Designing a minibinder against a pentapeptide repeat protein

A lone tryptophan sits among the loops that form the binding site on this target, a pentapeptide repeat-containing protein from Alphaproteobacteria. All structures and binding effects described here are computed, and none is measured.

Target sequence: MPEMKRVKFALLAGLATMLAPLAAHAQDASQIQSVIDGKKSCIGCNLFQASFGLADLTGRDFENARLRQADLSISTLDKANLKGANLSVANMFGVRAQNANLQNADLTDATLVGAWLGGADLTGAKLDGTLLSGAYLKTARGLTATSLSRAYCDDTTQLPAGLTSAQCRQN

Starting binder, 84 residues: MKSKRKAERTVDLKKFDAEASNLDDDDEDAFHPLFARRQRDIKKEIYDKALNSKSDGEVTVKITMAGVTNTQTYRLDKGKIKLV

Co-folded model of the target and the binder:
Amino acid sequence: MPEMKRVKFALLAGLATMLAPLAAHAQDASQIQSVIDGKKSCIGCNLFQASFGLADLTGRDFENARLRQADLSISTLDKANLKGANLSVANMFGVRAQNANLQNADLTDATLVGAWLGGADLTGAKLDGTLLSGAYLKTARGLTATSLSRAYCDDTTQLPAGLTSAQCRQN
Amino acid sequence: MKSKRKAERTVDLKKFDAEASNLDDDDEDAFHPLFARRQRDIKKEIYDKALNSKSDGEVTVKITMAGVTNTQTYRLDKGKIKLV
């Protein structure tokens, strides 16, 4: 009986450990489908790892949405509301986001290589490890020397007046 | 407990081309001339590779901007790009 008890406890412990990480990374397929179907608002939605590459997401409301590791490459986010969204590790390669609201968005380790961010609001955005090579930011708002120092950029990055690529993260 | 299945989206190549041609360039910053041409050229490259495929299947597109290469695989199904 002691050996059977140890085996049963080990199996239960192993199962609980395996399930916890999966629950943290689950997405909501019906919410992702609603975005694909053209629903304008997905506030606070769980869009983890959603495949939105090439999509027209103009004017969508993604306030506080979980877009961690989402593919938004070469999509259009003009005038989209991404305030407070979790965009960490998102692929935003070549995205167009003219006049998008990115206030307080988490862009940690996101790629914005070649992104158009004209008129976008980056006030309070977290740019730790964000890739900004080739991005257009000349008319973006809320970018500071402090936030820029946490992002990666180079001389292809078009920055607002008063900022230079020498102020970007150097390692 | 199992994770939910990923949603799937199909992009019609004719609609994709029409969306590119309907871009609004009246906004002062809507399209910086060089960037507007670049994004349109990238979409056109994807579209052309999709149209020039002689069979349904996967097409891999590599796009390089500022020395960084983005590689994406698209599935073609009867002239439509399927995003998974």

Each trial alters the template, meaning the best design so far. Substitutions are always in the binder, and three-letter names such as Trp116 belong to the target unless marked as the binder's.

1. Histidine 32, in the binder's second helix, rests against Trp116 and Tyr136. Would histidine 32 to phenylalanine bind less well than the template? No, it is predicted to bind far better, and it becomes the template. The pose shifts: the new ring lies against Arg96, Gln98 and Trp116, and binder Asp25 gains a salt bridge to Lys138. A nonpolar ring probably suits the tryptophan and the long side chains beside it.

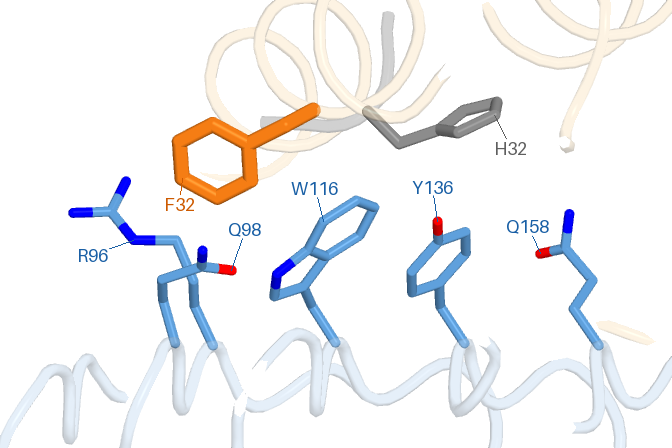
Histidine 32 to phenylalanine near Arg96, Gln98 and Trp116, with the old side chain gray, the new one orange and target residues blue. Here and below, any dashes link polar atoms that lie close in one sampled model; the text goes by what most predictions agree on, which may be fewer bonds.

2. Loop alanine 66 touches Ser133, and strand valine 68 touches Val113. Do alanine 66 to glycine and valine 68 to histidine disrupt association? Yes, predicted association weakens. The histidine meets Val113 and Ser133 and hydrogen-bonds to Thr156, while the glycine only grazes the target. Glycine may loosen the loop, but this pair alone cannot assign blame.

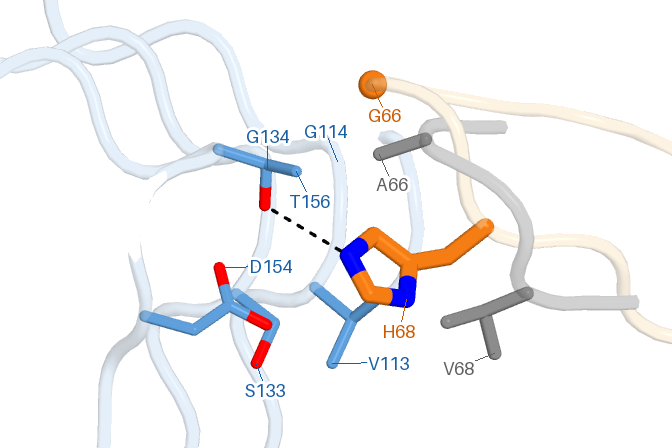
Alanine 66 to glycine and valine 68 to histidine near Val113, Ser133 and Thr156, with the old binder laid onto the new pose.

3. Glutamate 28, in the second helix, hydrogen-bonds to Gln98 and Thr139 and leans on Trp116. Is glutamate 28 to leucine predicted to enhance affinity, reduce it or leave it alone? Reduce it, sharply. Leucine touches Trp116 and Tyr136 but cannot make either hydrogen bond, and binder Asp26 loses its salt bridge to Lys138. Nonpolar contact seems a poor exchange for those polar links.

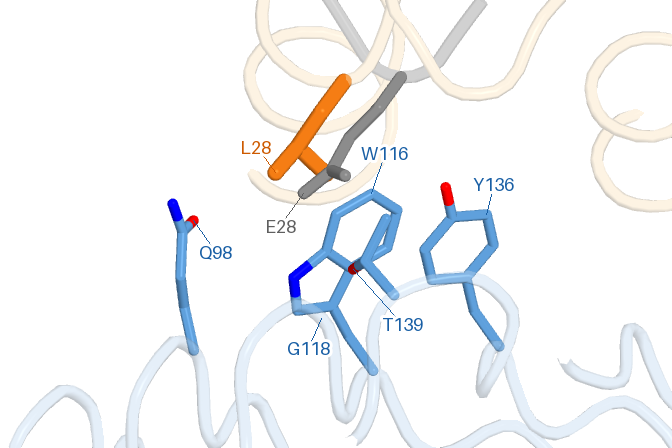
Glutamate 28 to leucine near Gln98, Trp116, Tyr136 and Thr139.

4. Helical lysine 43 lies along Leu54 and Ile74, hydrogen-bonding to Thr76 and the Leu54 backbone. Strand glutamine 72 bonds to Asp71. What is the verdict on lysine 43 to methionine with glutamine 72 to asparagine? Detrimental, by prediction. Asparagine keeps the Asp71 bond and adds one to Ser73, whereas methionine merely brushes Leu54. Losing the lysine's amino group is the likelier cause, though it is not isolated.

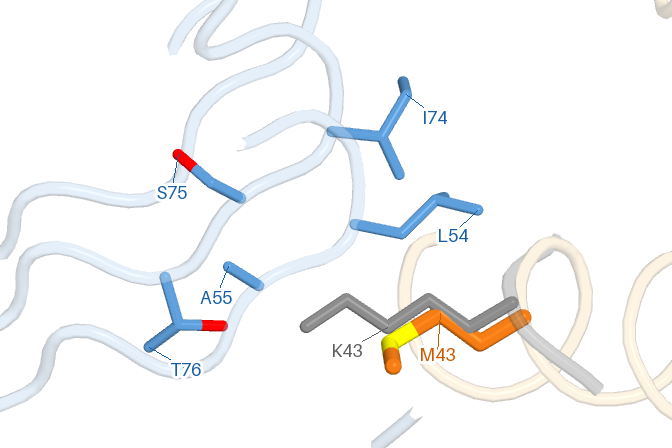
Lysine 43 to methionine near Leu54, Ile74 and Thr76.

5. The template's glutamate 28 bonds to Gln98 and Thr139. True or false: glutamate 28 to arginine is predicted to bind less tightly? True, far less tightly. Arginine only skims Trp116, Tyr136 and Thr139, and both hydrogen bonds vanish, as with leucine. The spot appears to favor a short-reaching acidic hydrogen-bond acceptor over a long, positive donor.

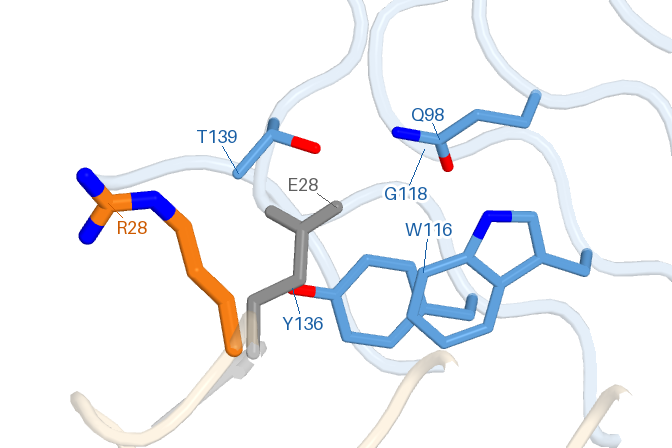
Glutamate 28 to arginine near Gln98, Trp116, Tyr136 and Thr139.

6. Lysine 43 reaches Leu54, Ile74 and Thr76, while strand methionine 65 covers Phe93, Gly94 and Gly114. Do lysine 43 to serine and methionine 65 to isoleucine cost any binding? Yes, the predicted loss is large. Serine scarcely reaches Leu54 and Ile74, and isoleucine trades Gly94 for Val113. Serine is probably too short, and branched isoleucine may fit the flat glycine patch poorly; either could be responsible.

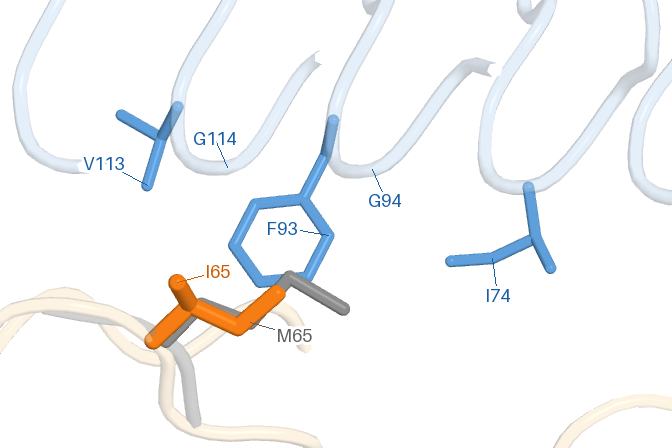
Methionine 65 to isoleucine near Phe93, Gly94, Val113 and Gly114.

7. Alanine 66 sits against Ser133. Would alanine 66 to glutamate bind less well than the template? Yes, it is expected to. Glutamate touches Ser133, Gly134 and Thr156, yet gains no hydrogen bond or salt bridge. A charge held against the surface without a partner may cost more than the added contact returns.

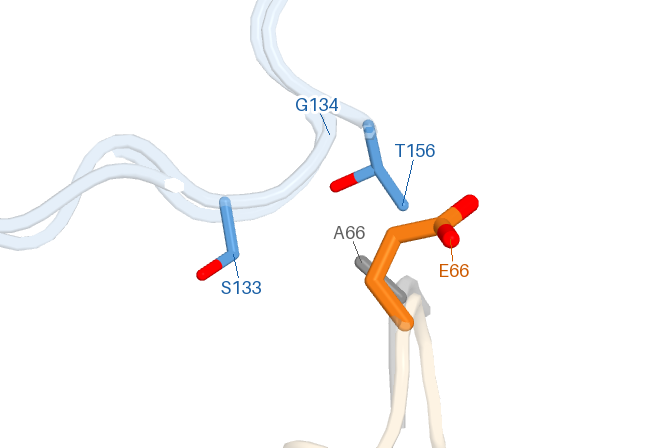
Alanine 66 to glutamate near Ser133, Gly134 and Thr156.

8. Strand asparagine 70 hydrogen-bonds to Asn91 and rests on Phe93. Does asparagine 70 to tyrosine disrupt association? Yes, in the prediction it does. Tyrosine stays on Phe93, but the Asn91 bond is gone and the pose shifts. The small amide probably helps hold the strand in place through that bond.

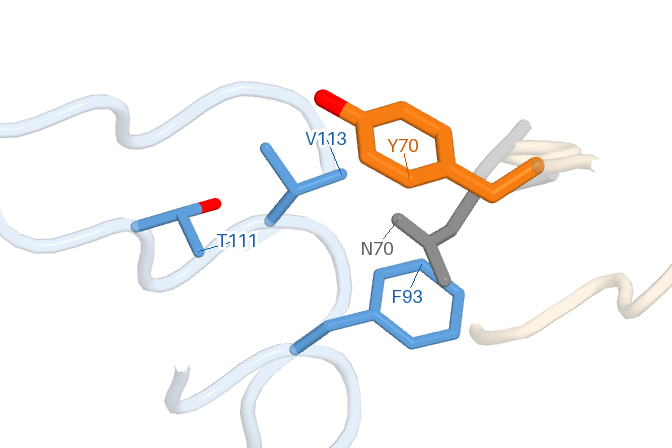
Asparagine 70 to tyrosine near Phe93, Thr111 and Val113, with the old binder laid onto the new pose.

9. Helical isoleucine 46 contacts Leu54, and asparagine 70 meets Asn91 and Phe93. How should isoleucine 46 to glycine with asparagine 70 to tyrosine be classed? As strongly affinity-reducing in the prediction, which yields no reliable pose from which to read contacts. Since tyrosine alone does less harm, glycine probably adds damage by uncovering Leu54 or weakening the helix.

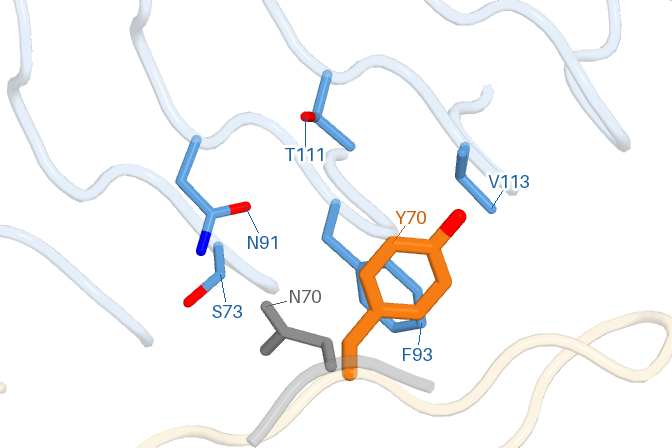
Asparagine 70 to tyrosine near Asn91 and Phe93, with the variant laid onto the earlier design's pose.

10. Glutamate 28 bonds to Gln98 and Thr139, and asparagine 70 to Asn91. What is the verdict on glutamate 28 to histidine with asparagine 70 to valine? Very detrimental to predicted binding. The pose moves, with histidine against Tyr136 and Thr139 and valine against Phe93. Neither keeps the original hydrogen bonds, which fits the earlier losses at both positions without showing which matters more.

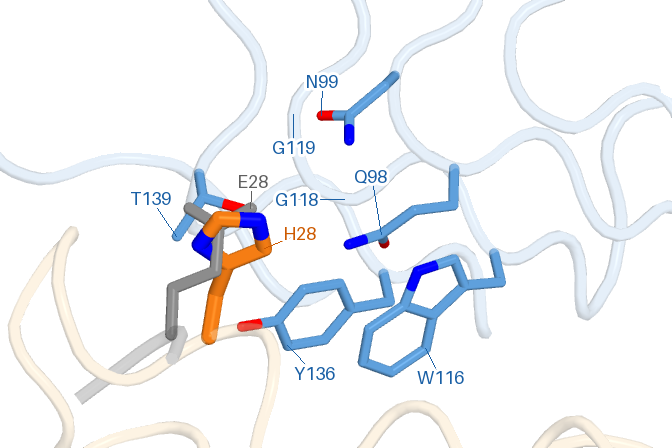
Glutamate 28 to histidine near Gln98, Trp116, Tyr136 and Thr139.

11. In the second helix, phenylalanine 31 touches Trp116, Tyr136 and Gln158, and phenylalanine 35 touches Arg96, Gly114, Ala115 and Trp116. True or false: phenylalanine 31 to valine with phenylalanine 35 to leucine binds less tightly? True, as modelled. Valine makes no lasting contact, while leucine meets Gln98 and Trp116 and bonds through its backbone to Arg96. The smaller side chains probably enclose the tryptophan less well, though their effects are not separated.

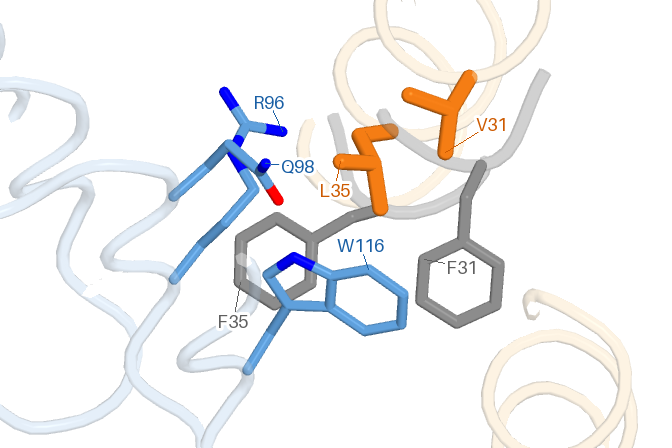
Phenylalanine 31 to valine and phenylalanine 35 to leucine near Arg96, Gln98 and Trp116, with the old binder laid onto the new pose.

12. Phenylalanine 35 spans Arg96, Gly114, Ala115 and Trp116. Does phenylalanine 35 to histidine cost any binding? Yes, a great deal is predicted to be lost. Histidine keeps Trp116 and hydrogen-bonds to the Gly114 backbone, but gives up Arg96 and Ala115, and binder Arg38 loses its own bond to Gly114. Broad nonpolar coverage seems more valuable here than a polar ring.

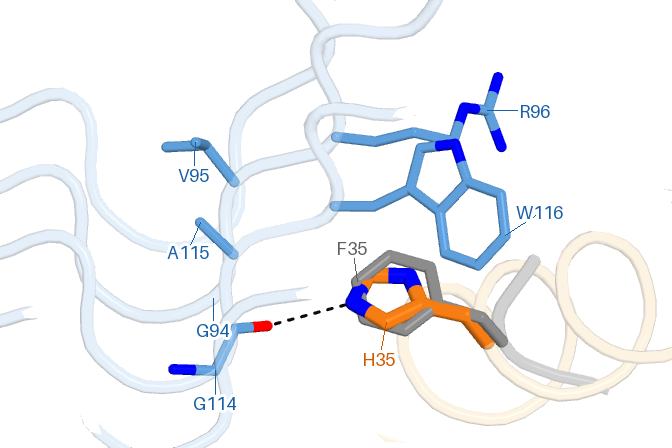
Phenylalanine 35 to histidine near Arg96, Gly114, Ala115 and Trp116.

13. Valine 68 touches Val113. Would valine 68 to histidine, by itself, bind less well than the template? No, it is predicted to bind better, and it is carried forward. Histidine keeps Val113, adds Leu131 and hydrogen-bonds to Ser133, so a ring with polar nitrogens appears to suit this mixed surface. That points to glycine 66 as the liability in trial 2.

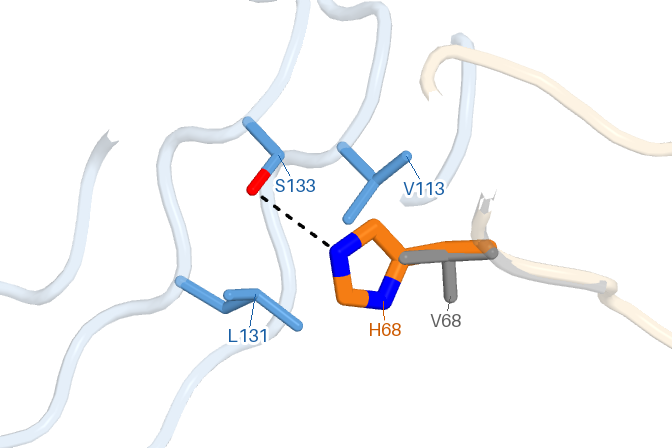
Valine 68 to histidine near Val113, Leu131 and Ser133.

14. Phenylalanine 31 lies on Trp116 and Tyr136, and phenylalanine 32 on Arg96, Gln98 and Trp116. Do phenylalanine 31 to leucine and phenylalanine 32 to proline disrupt association? Yes, severely, according to the prediction. The pose shifts, leucine holds only Trp116, proline just grazes Gln158, and the salt bridges to Lys138 break. Removing both rings probably hurts, and proline may also distort the helix.

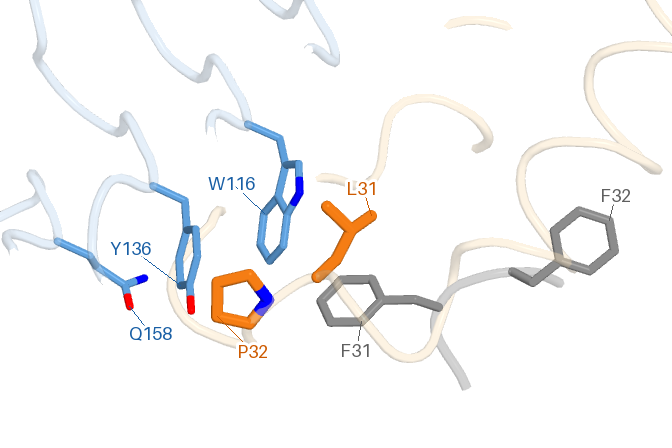
Phenylalanine 31 to leucine and phenylalanine 32 to proline near Trp116, Tyr136 and Gln158, with the old binder laid onto the new pose.

15. Alanine 66 now touches Ser133 and Thr156. Is alanine 66 to leucine expected to raise affinity, lower it or leave it unchanged? Lower it, by a wide margin. Leucine exchanges both contacts for Gly134. Together with glycine and glutamate, this suggests a snug spot where a methyl group is about the size that fits.

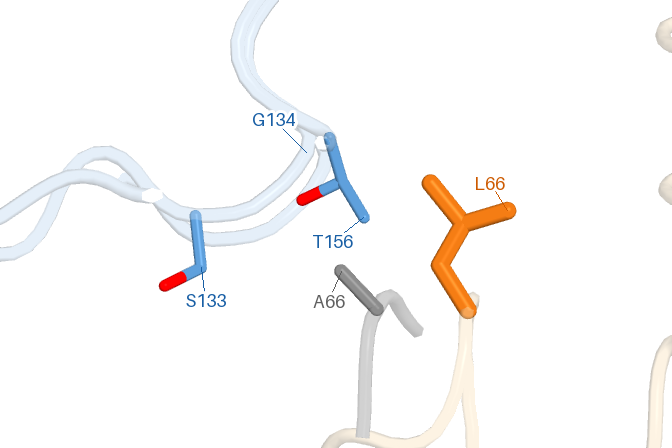
Alanine 66 to leucine near Ser133, Gly134 and Thr156.

16. Helical alanine 36 touches Arg96, and leucine 83, in the last strand, touches Ser51 and Asp71. What is the verdict on alanine 36 to lysine with leucine 83 to alanine? Beneficial to predicted binding, and both are kept. Lysine lies against Arg96, while alanine barely reaches Ser51 and Asp71. Binder Gln39 gains a hydrogen bond to Arg96, but other bonds to Gly94 and Thr76 are lost. The contacts do not explain the gain, and neither substitution can be credited alone.

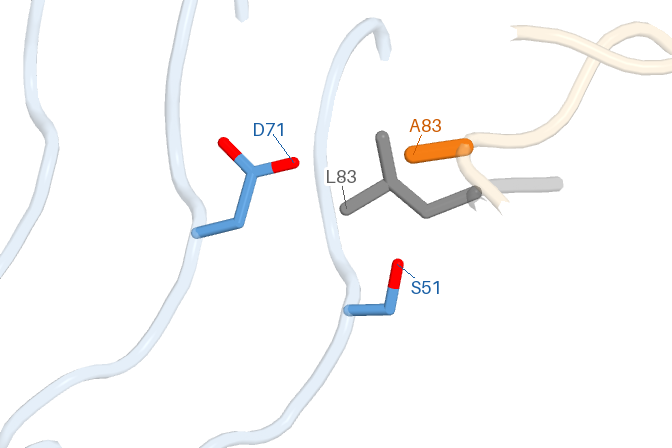
Leucine 83 to alanine near Ser51 and Asp71.

The best design overall comes from trial 16 and carries binder Phe32, Lys36, His68 and Ala83. It is predicted to bind far better than the starting design, with a confidently modelled interface.

Final sequence: MKSKRKAERTVDLKKFDAEASNLDDDDEDAFFPLFKRRQRDIKKEIYDKALNSKSDGEVTVKITMAGHTNTQTYRLDKGKIKAV

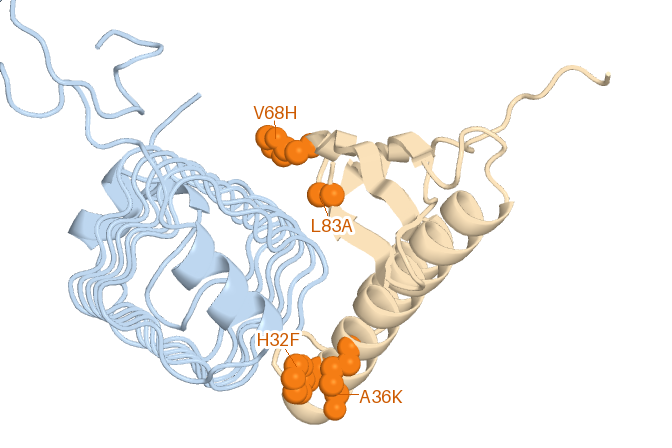
The final complex, with the target pale blue, the binder pale orange and side chains that differ from the start as orange spheres.

The predictions favor a binder that surrounds the target's Trp116 with phenylalanines at positions 31, 32 and 35. Beside them, they favor glutamate at 28 to bond with Gln98 and Thr139, and the binder's aspartates 25 and 26 pair with Lys138. Further along the helix, lysine 43 and isoleucine 46 cover Leu54, though both are tested only in pairs. The strands and their loop do best with methionine 65 over Phe93, a small alanine at 66, histidine 68 between Val113 and Ser133, and asparagine 70 bonded to Asn91.

The predictions disfavor smaller or more polar replacements for the rings around Trp116, glycine or proline in the contacting helix, bulk or charge at 66, and giving up the hydrogen bonds at 28 and 70.